# Minibinder design against ribosomal protein uL18

The target was bacterial uL18, a protein of the large ribosomal subunit. The site was a stretch of its beta sheet, together with neighbouring loops and part of a helix.

Target sequence: MSKSKNAKRLTRKPRIRKKVSGTEARPRLVVFRSNQHLYAQLVDDVNGVTLASSSTQVLAKEGESLKANKESAAKVGKDIAAKALENKIETVVFDRNGYIYHGKIKSLADGAREGGLKF

Starting minibinder, 70 residues: SDREDKLRMVDHLERLLARQGARNEFVQRFLRFMNEDYGGGDPEATRLFRAAMAGDREAAEEWLRILRAQ

This is the structural model for those sequences.
Amino acid sequence: MSKSKNAKRLTRKPRIRKKVSGTEARPRLVVFRSNQHLYAQLVDDVNGVTLASSSTQVLAKEGESLKANKESAAKVGKDIAAKALENKIETVVFDRNGYIYHGKIKSLADGAREGGLKF
Amino acid sequence: SDREDKLRMVDHLERLLARQGARNEFVQRFLRFMNEDYGGGDPEATRLFRAAMAGDREAAEEWLRILRAQ
């Protein structure tokens, strides 16, 4: 049935993936995608705490759902950037969380940069 | 894939739960986020989710175990 390609030995070449780690001063901006929503967090991995979050659910108008697309992704990015700046956080480490850096994931990152975050 | 996306979220929430506890606001928000896509259809999972939202760490852990097995 379905198996992880990493577990299936599809290739012997190792994929080297650096672990992304955040701090209080330079937290990790990590993204999550579901079928209906996008979610972003600022994570301080040293202390093991979350500093802020945003999502298409948070940005949705009353009684409506905000679809997860490139435009709403950019809005989530701008919102998490605003929350970061309110906490005097100007730099982050972007964690694409294993997603391809394209489409909605890239749009979220672009929105965060437009909102003032450096990374 | 949809399953890979779900498993990333399960892994993340397991870490948050271990570090911050079931009553933490960001754990609670992430539980709610996941439930919108992966909840329902199973009375036991629904009961566990409700208990997790009430701060029951063991219920949250069991709920995540069920989601991972799907």

None of these binders was made or tested, so all structures and binding outcomes are computed predictions. Each step applied substitutions to the current lead, the best design up to that point, and was compared with it.

At the start, binder helix 1 ran from target R33 and Y99, across target F32 and Q41, to target T50. Helix 2 ran back from the target's T50–S53 strand, over its Y39, to its S34–H37 loop.

## Helix 2 and the target's S34–H37 loop

In step 1, with F30L+E36T, predicted affinity for the target decreased. Binder F30 had rested against target F32 and Y39, whereas leucine reached only Y39. Threonine kept E36's hydrogen bond to target Q57 but lost the one to target H37. Binder D37 also lost contact with target Q36, and binder Q20 its bond to the backbone of target T50. Either substitution could have been responsible, and neither was kept.

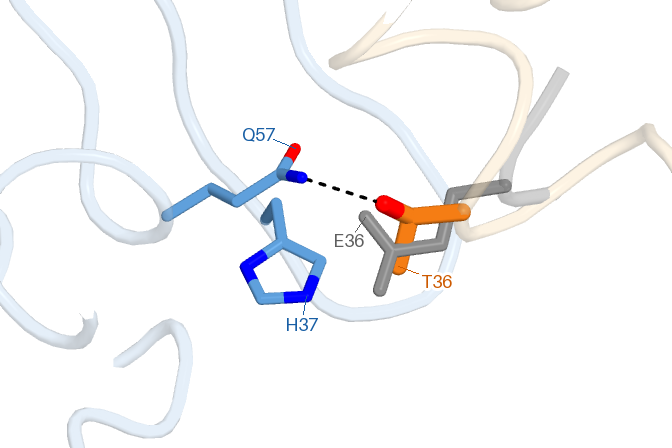
Binder E36T near target H37 and Q57, with the old side chain gray, the new one orange and target residues blue. Dashes in these pictures mark polar contacts in a single prediction; a bond that most other predictions lack is treated as absent in the text.

Step 2, D2L+R29T, appeared to leave predicted binding about the same. Leucine packed against target N35, which the aspartate had only grazed, while threonine gave up R29's hydrogen bond to target S53. The effects may have cancelled, or both may have been small. The starting design remained the current lead.

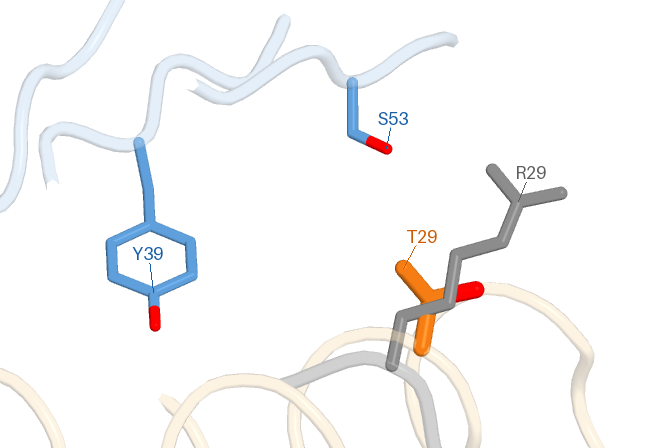
Binder R29T beside target Y39 and S53.

Per the model, binding after Q20F+D37Q in step 3 moved sharply downward, and the binder could not be placed reliably. Binder Q20 had hydrogen-bonded to the side chain and backbone of target T50, which a phenyl ring cannot do. Binder D37 had bonded to target S34, Q36 and the N35 backbone, in a loop that may suit a short carboxylate better than a longer amide. Both substitutions were dropped.

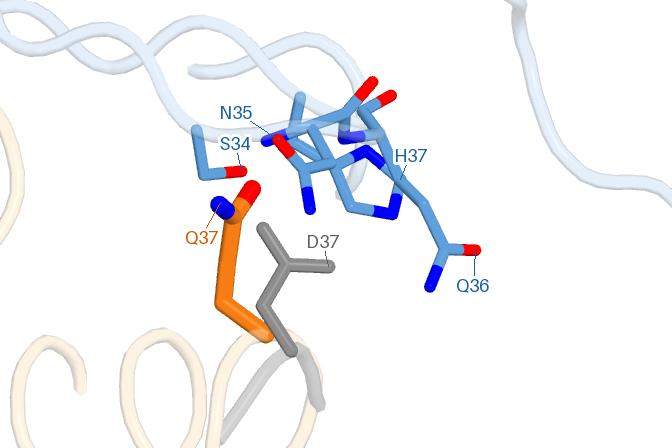
Binder D37Q, laid onto the earlier design's pose, with target S34, N35, Q36 and H37.

In step 4, the binder's D5I+F33V change greatly decreased its predicted affinity and was discarded. No dependable complex emerged. Isoleucine could not replace D5's salt bridge with target R33, and valine was probably too small to cover target H37, L38, Y39 and Q57 as binder F33 had.

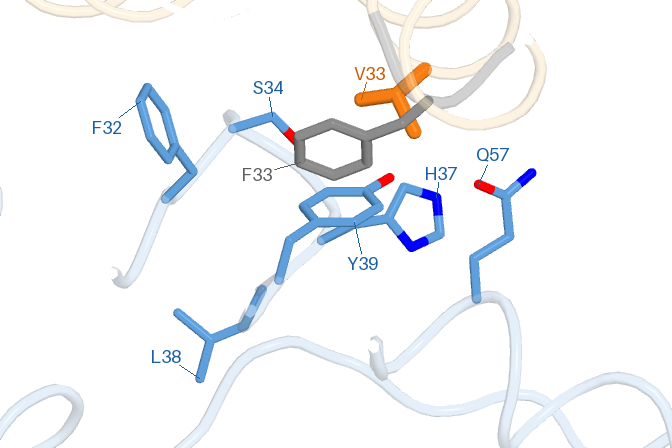
Binder F33V among target H37, L38, Y39 and Q57.

## The start of helix 1

Step 5 looked at E4W+M9A, and the predicted call was enhanced binding. Binder E4 had made no steady contact, but tryptophan reached target L10 and P14, nonpolar residues that suit a broad ring. Alanine gave up M9's packing against target F32 and S34, only brushing F32. Elsewhere, binder R32 gained a backbone hydrogen bond to target Q57, and binder R29 settled against target Y39, close to target K83. The tryptophan contact was a plausible source of the gain, but neither substitution was tried alone. Both entered the current lead.

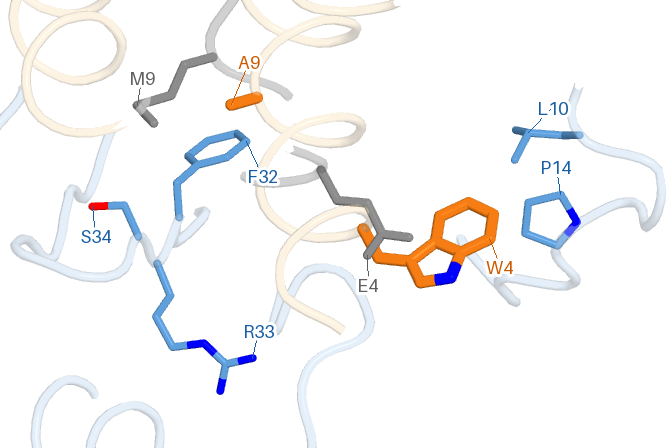
Binder E4W+M9A with target L10, P14, F32, R33 and S34.

## Helix 2 and the target's T50–S53 strand

With R29T+Y38I in step 6, expected affinity fell steeply, leaving no trustworthy bound structure. Binder R29 had touched target Y39 and bonded to target S53, while binder Y38 had only skimmed target R33 and S34. Since R29T had been tolerated in step 2, suspicion fell on Y38I or the combination, although the contacts did not explain so large a loss. The pair was dropped.

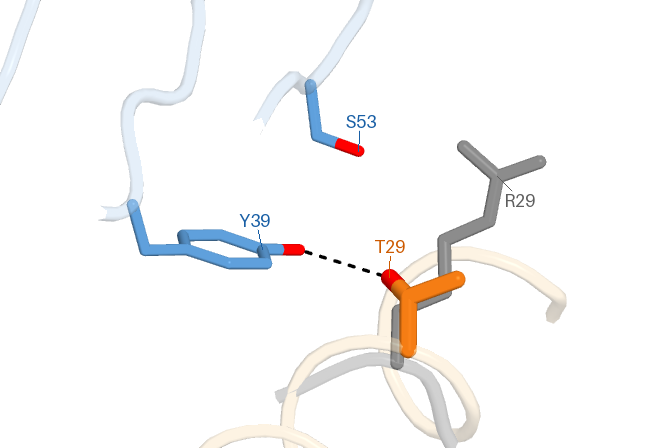
Binder R29T with target Y39 and S53.

Step 7, F26K, appeared to impair modelled binding severely and was rejected. The phenyl ring had lain along target T50, L51, A52 and S53, and with lysine the binder had no convincing placement. A flexible, charged chain was probably a poor substitute for a flat ring against this strand.

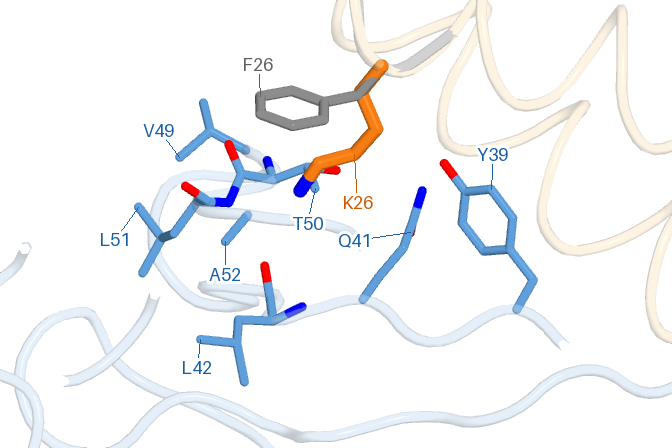
Binder F26K, laid onto the earlier design's pose, near target Y39, Q41, T50, L51 and A52.

Per the model, binding after R29A in step 8 moved upward. Alanine lost the hydrogen bond to target S53 and only lightly touched target Y39 and Q57, but it removed a positive charge from beside target K83. Relief of that repulsion may have outweighed the lost contacts. Threonine had also removed the charge, without a gain, though always alongside another substitution. R29A joined the current lead.

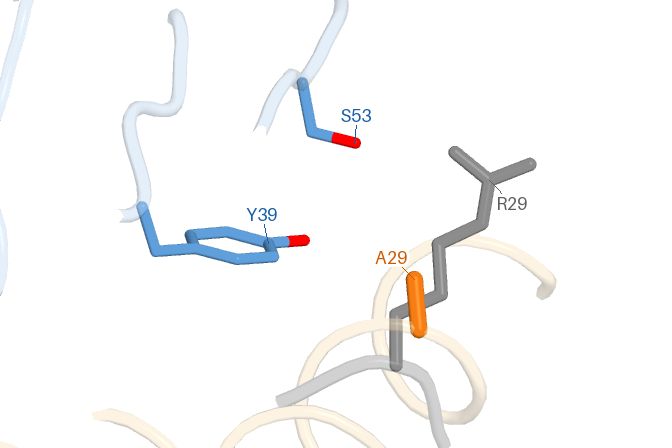
Binder R29A beside target Y39 and S53.

Within the binder, the F26W change of step 9 greatly decreased predicted affinity. Tryptophan still covered target T50, A52 and S53 and added a hydrogen bond to the T50 backbone, while binder D37 gained one to target Q36. Packing against target L51 was lost. These contacts hardly accounted for the size of the drop, although the larger ring may have fitted less well. F26 stayed.

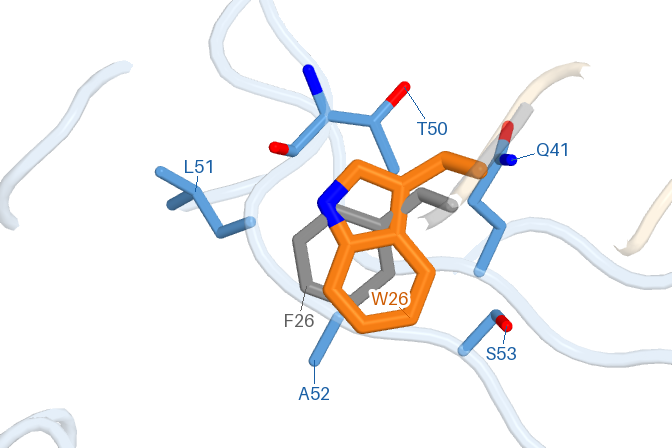
Binder F26W against target T50, L51, A52 and S53.

## Around target H37, Y39 and Q57

Step 10 examined W4E+F33M, and the predicted call was much reduced binding. Binder W4 had no steady contact in the model of the current lead, and glutamate made none either. Binder F33 had nestled among target F32, S34, H37 and Y39, but methionine kept only the Y39 packing and the backbone bond to target Q57. New contacts from binder R19 to target N47 and binder Y38 to target S34 did not compensate. The missing phenyl ring seemed the likelier cause, and neither substitution was kept.

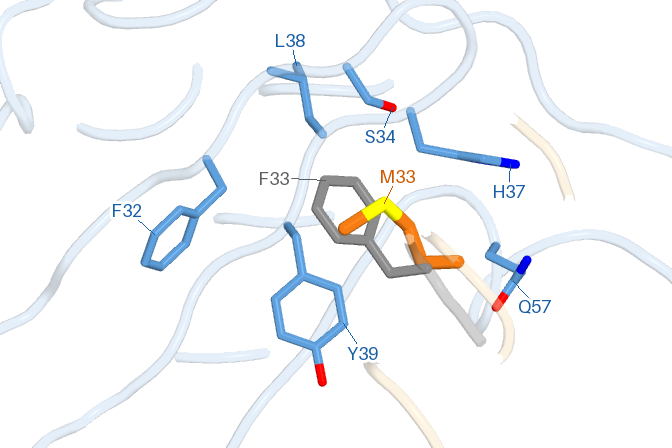
Binder F33M among target F32, S34, H37, Y39 and Q57.

With R3M+F33N in step 11, computed affinity decreased sharply, and the binder's position became uncertain. Binder R3 had made no lasting target contact, which suggested that the trouble lay in putting a small polar amide where F33 had met the target's aromatic side chains. The current lead was unchanged.

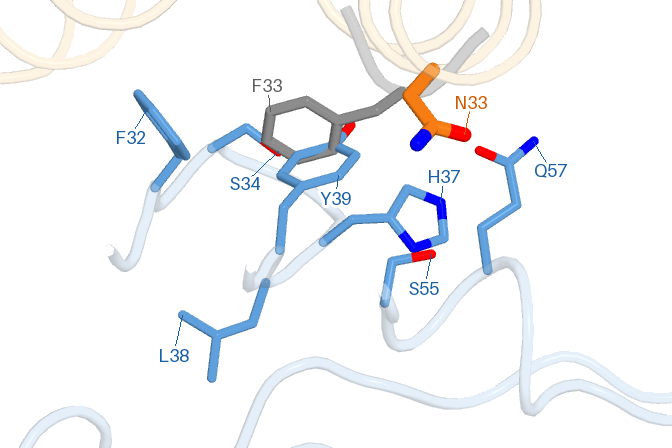
Binder F33N with target F32, S34, H37, Y39 and Q57.

Step 12, E36K, appeared to impair predicted binding heavily and was dropped. Lysine still lay against target H37 but lost E36's hydrogen bond to it and the backbone bond to target Q36. The backbones of binder R32 and F33 also let go of target Q57. Replacing a hydrogen-bond acceptor with a longer, positive donor may have unsettled this end of helix 2.

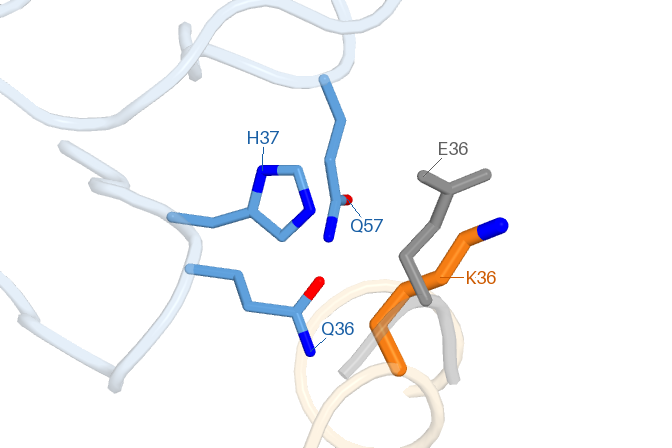
Binder E36K near target Q36, H37 and Q57.

## Both helices across the target's sheet

Per the model, binding after Q20E+F26H in step 13 moved far downward. Glutamate preserved Q20's contacts with target V49 and T50, though it added a charge. Histidine bonded to target S53 and, through its backbone, to target Y39, but packed only against target T50 and A52. Binder W4 gained contact with target P14, and binder D37 a bond to target Q36. As with tryptophan at position 26, target L51 packing was lost, which may have mattered, but Q20E could not be cleared. Neither was carried forward.

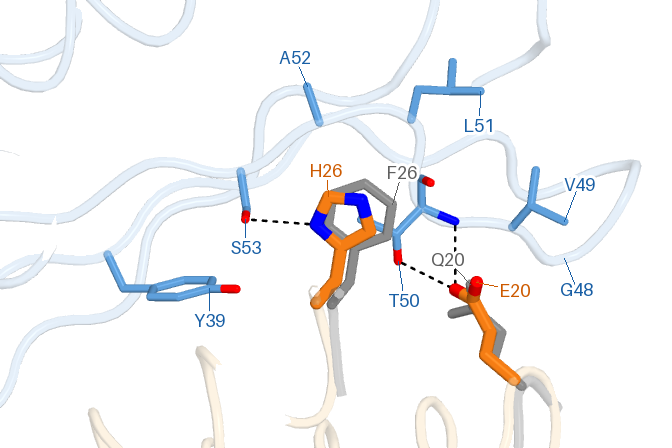
Binder Q20E+F26H with target Y39 and the G48–S53 strand.

In step 14, the binder's D5E+R19A change greatly lowered its expected affinity and was discarded. Glutamate kept the salt bridge to target R33 and also reached target Y99. Alanine stayed against target G48 but lost R19's hydrogen bond to the backbone of target D45. On helix 2, binder F33 lost its backbone bond to target Q57, and binder E36 its packing against target H37. Altering both ends of helix 1 may have shifted the whole binder.

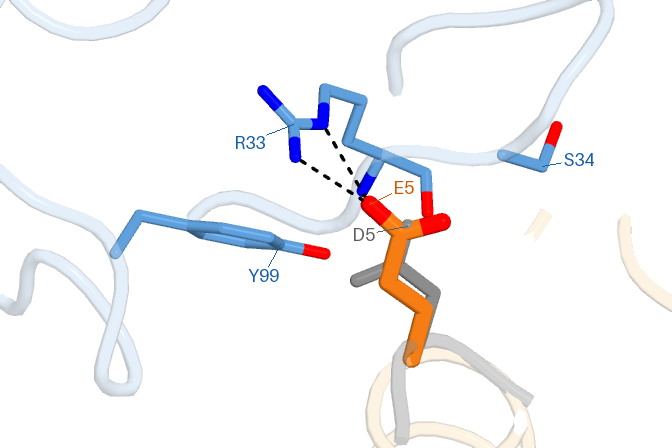
Binder D5E beside target R33, S34 and Y99.

Step 15 looked at L16M+L64V, and the predicted call was stronger binding. Binder L16 had scarcely reached target Q41 and T50, whereas the longer, more flexible methionine packed against Q41. Binder R19 also gained a hydrogen bond to the backbone of target N47. Position 64, on binder helix 4, had no steady target contact before or after, so L16M was the likelier contributor, although it was not isolated. Both entered the current lead.

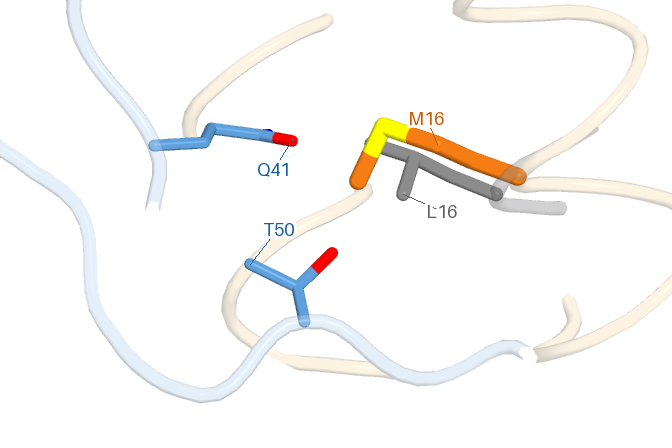
Binder L16M near target Q41 and T50.

With F30E+R68T in step 16, predicted affinity dropped steeply, and no reliable complex was found. Binder R68, on helix 4, had made no steady target contact, while binder F30 had packed against target F32 and Y39. A carboxylate among those rings probably lost that packing and was costly to shield from water. The pair was rejected.

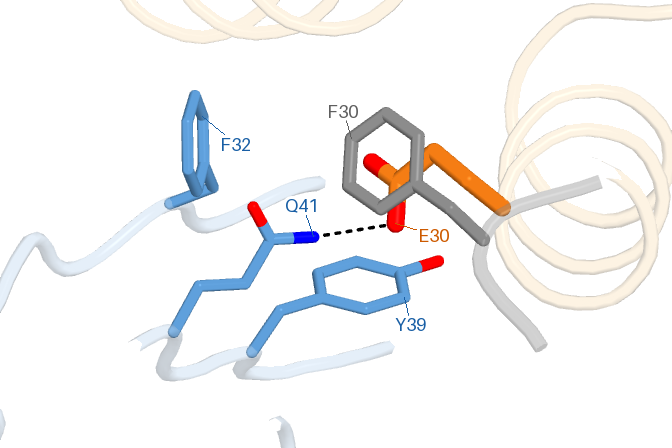
Binder F30E with target F32, Y39 and Q41.

## The whole interface

The best design came from step 15 and carried E4W+M9A+L16M+R29A+L64V. Its predicted binding was far better than that of the starting design, and its interface was modelled with confidence.

Final sequence: SDRWDKLRAVDHLERMLARQGARNEFVQAFLRFMNEDYGGGDPEATRLFRAAMAGDREAAEEWVRILRAQ

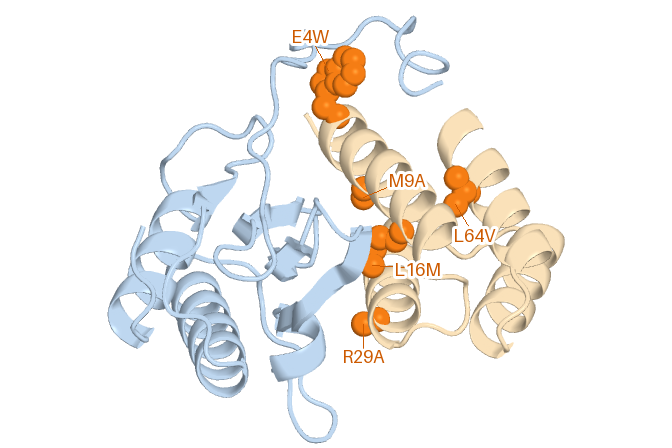
The final complex, with the target pale blue, the binder pale orange and side chains that differ from the start as orange spheres.

The predictions favored a core of phenylalanines on binder helix 2: F26 along the target's T50–S53 strand, F30 against target F32 and Y39, and F33 among target F32, S34, H37 and Y39. The evidence was firmest at position 26, where lysine and tryptophan each fared far worse alone. Positions 30 and 33 were changed only alongside other substitutions, always with a loss.

Around that core, they favored keeping polar partners: binder D5 for target R33, Q20 for target T50, R19 for the backbone near target N47, and acidic E36 and D37 for the target's S34–H37 loop. Of these, only E36 was varied alone. Binder R8 and H12 bonded to target N97 and Q41 respectively, but were never changed.

Predicted gains came with alanine at binder position 29 and, in paired substitutions, with tryptophan at 4, alanine at 9 and methionine at 16. The predictions argued against charged, polar or differently sized replacements for the core phenylalanines, against lysine at binder position 36, and probably against a positive charge beside target K83.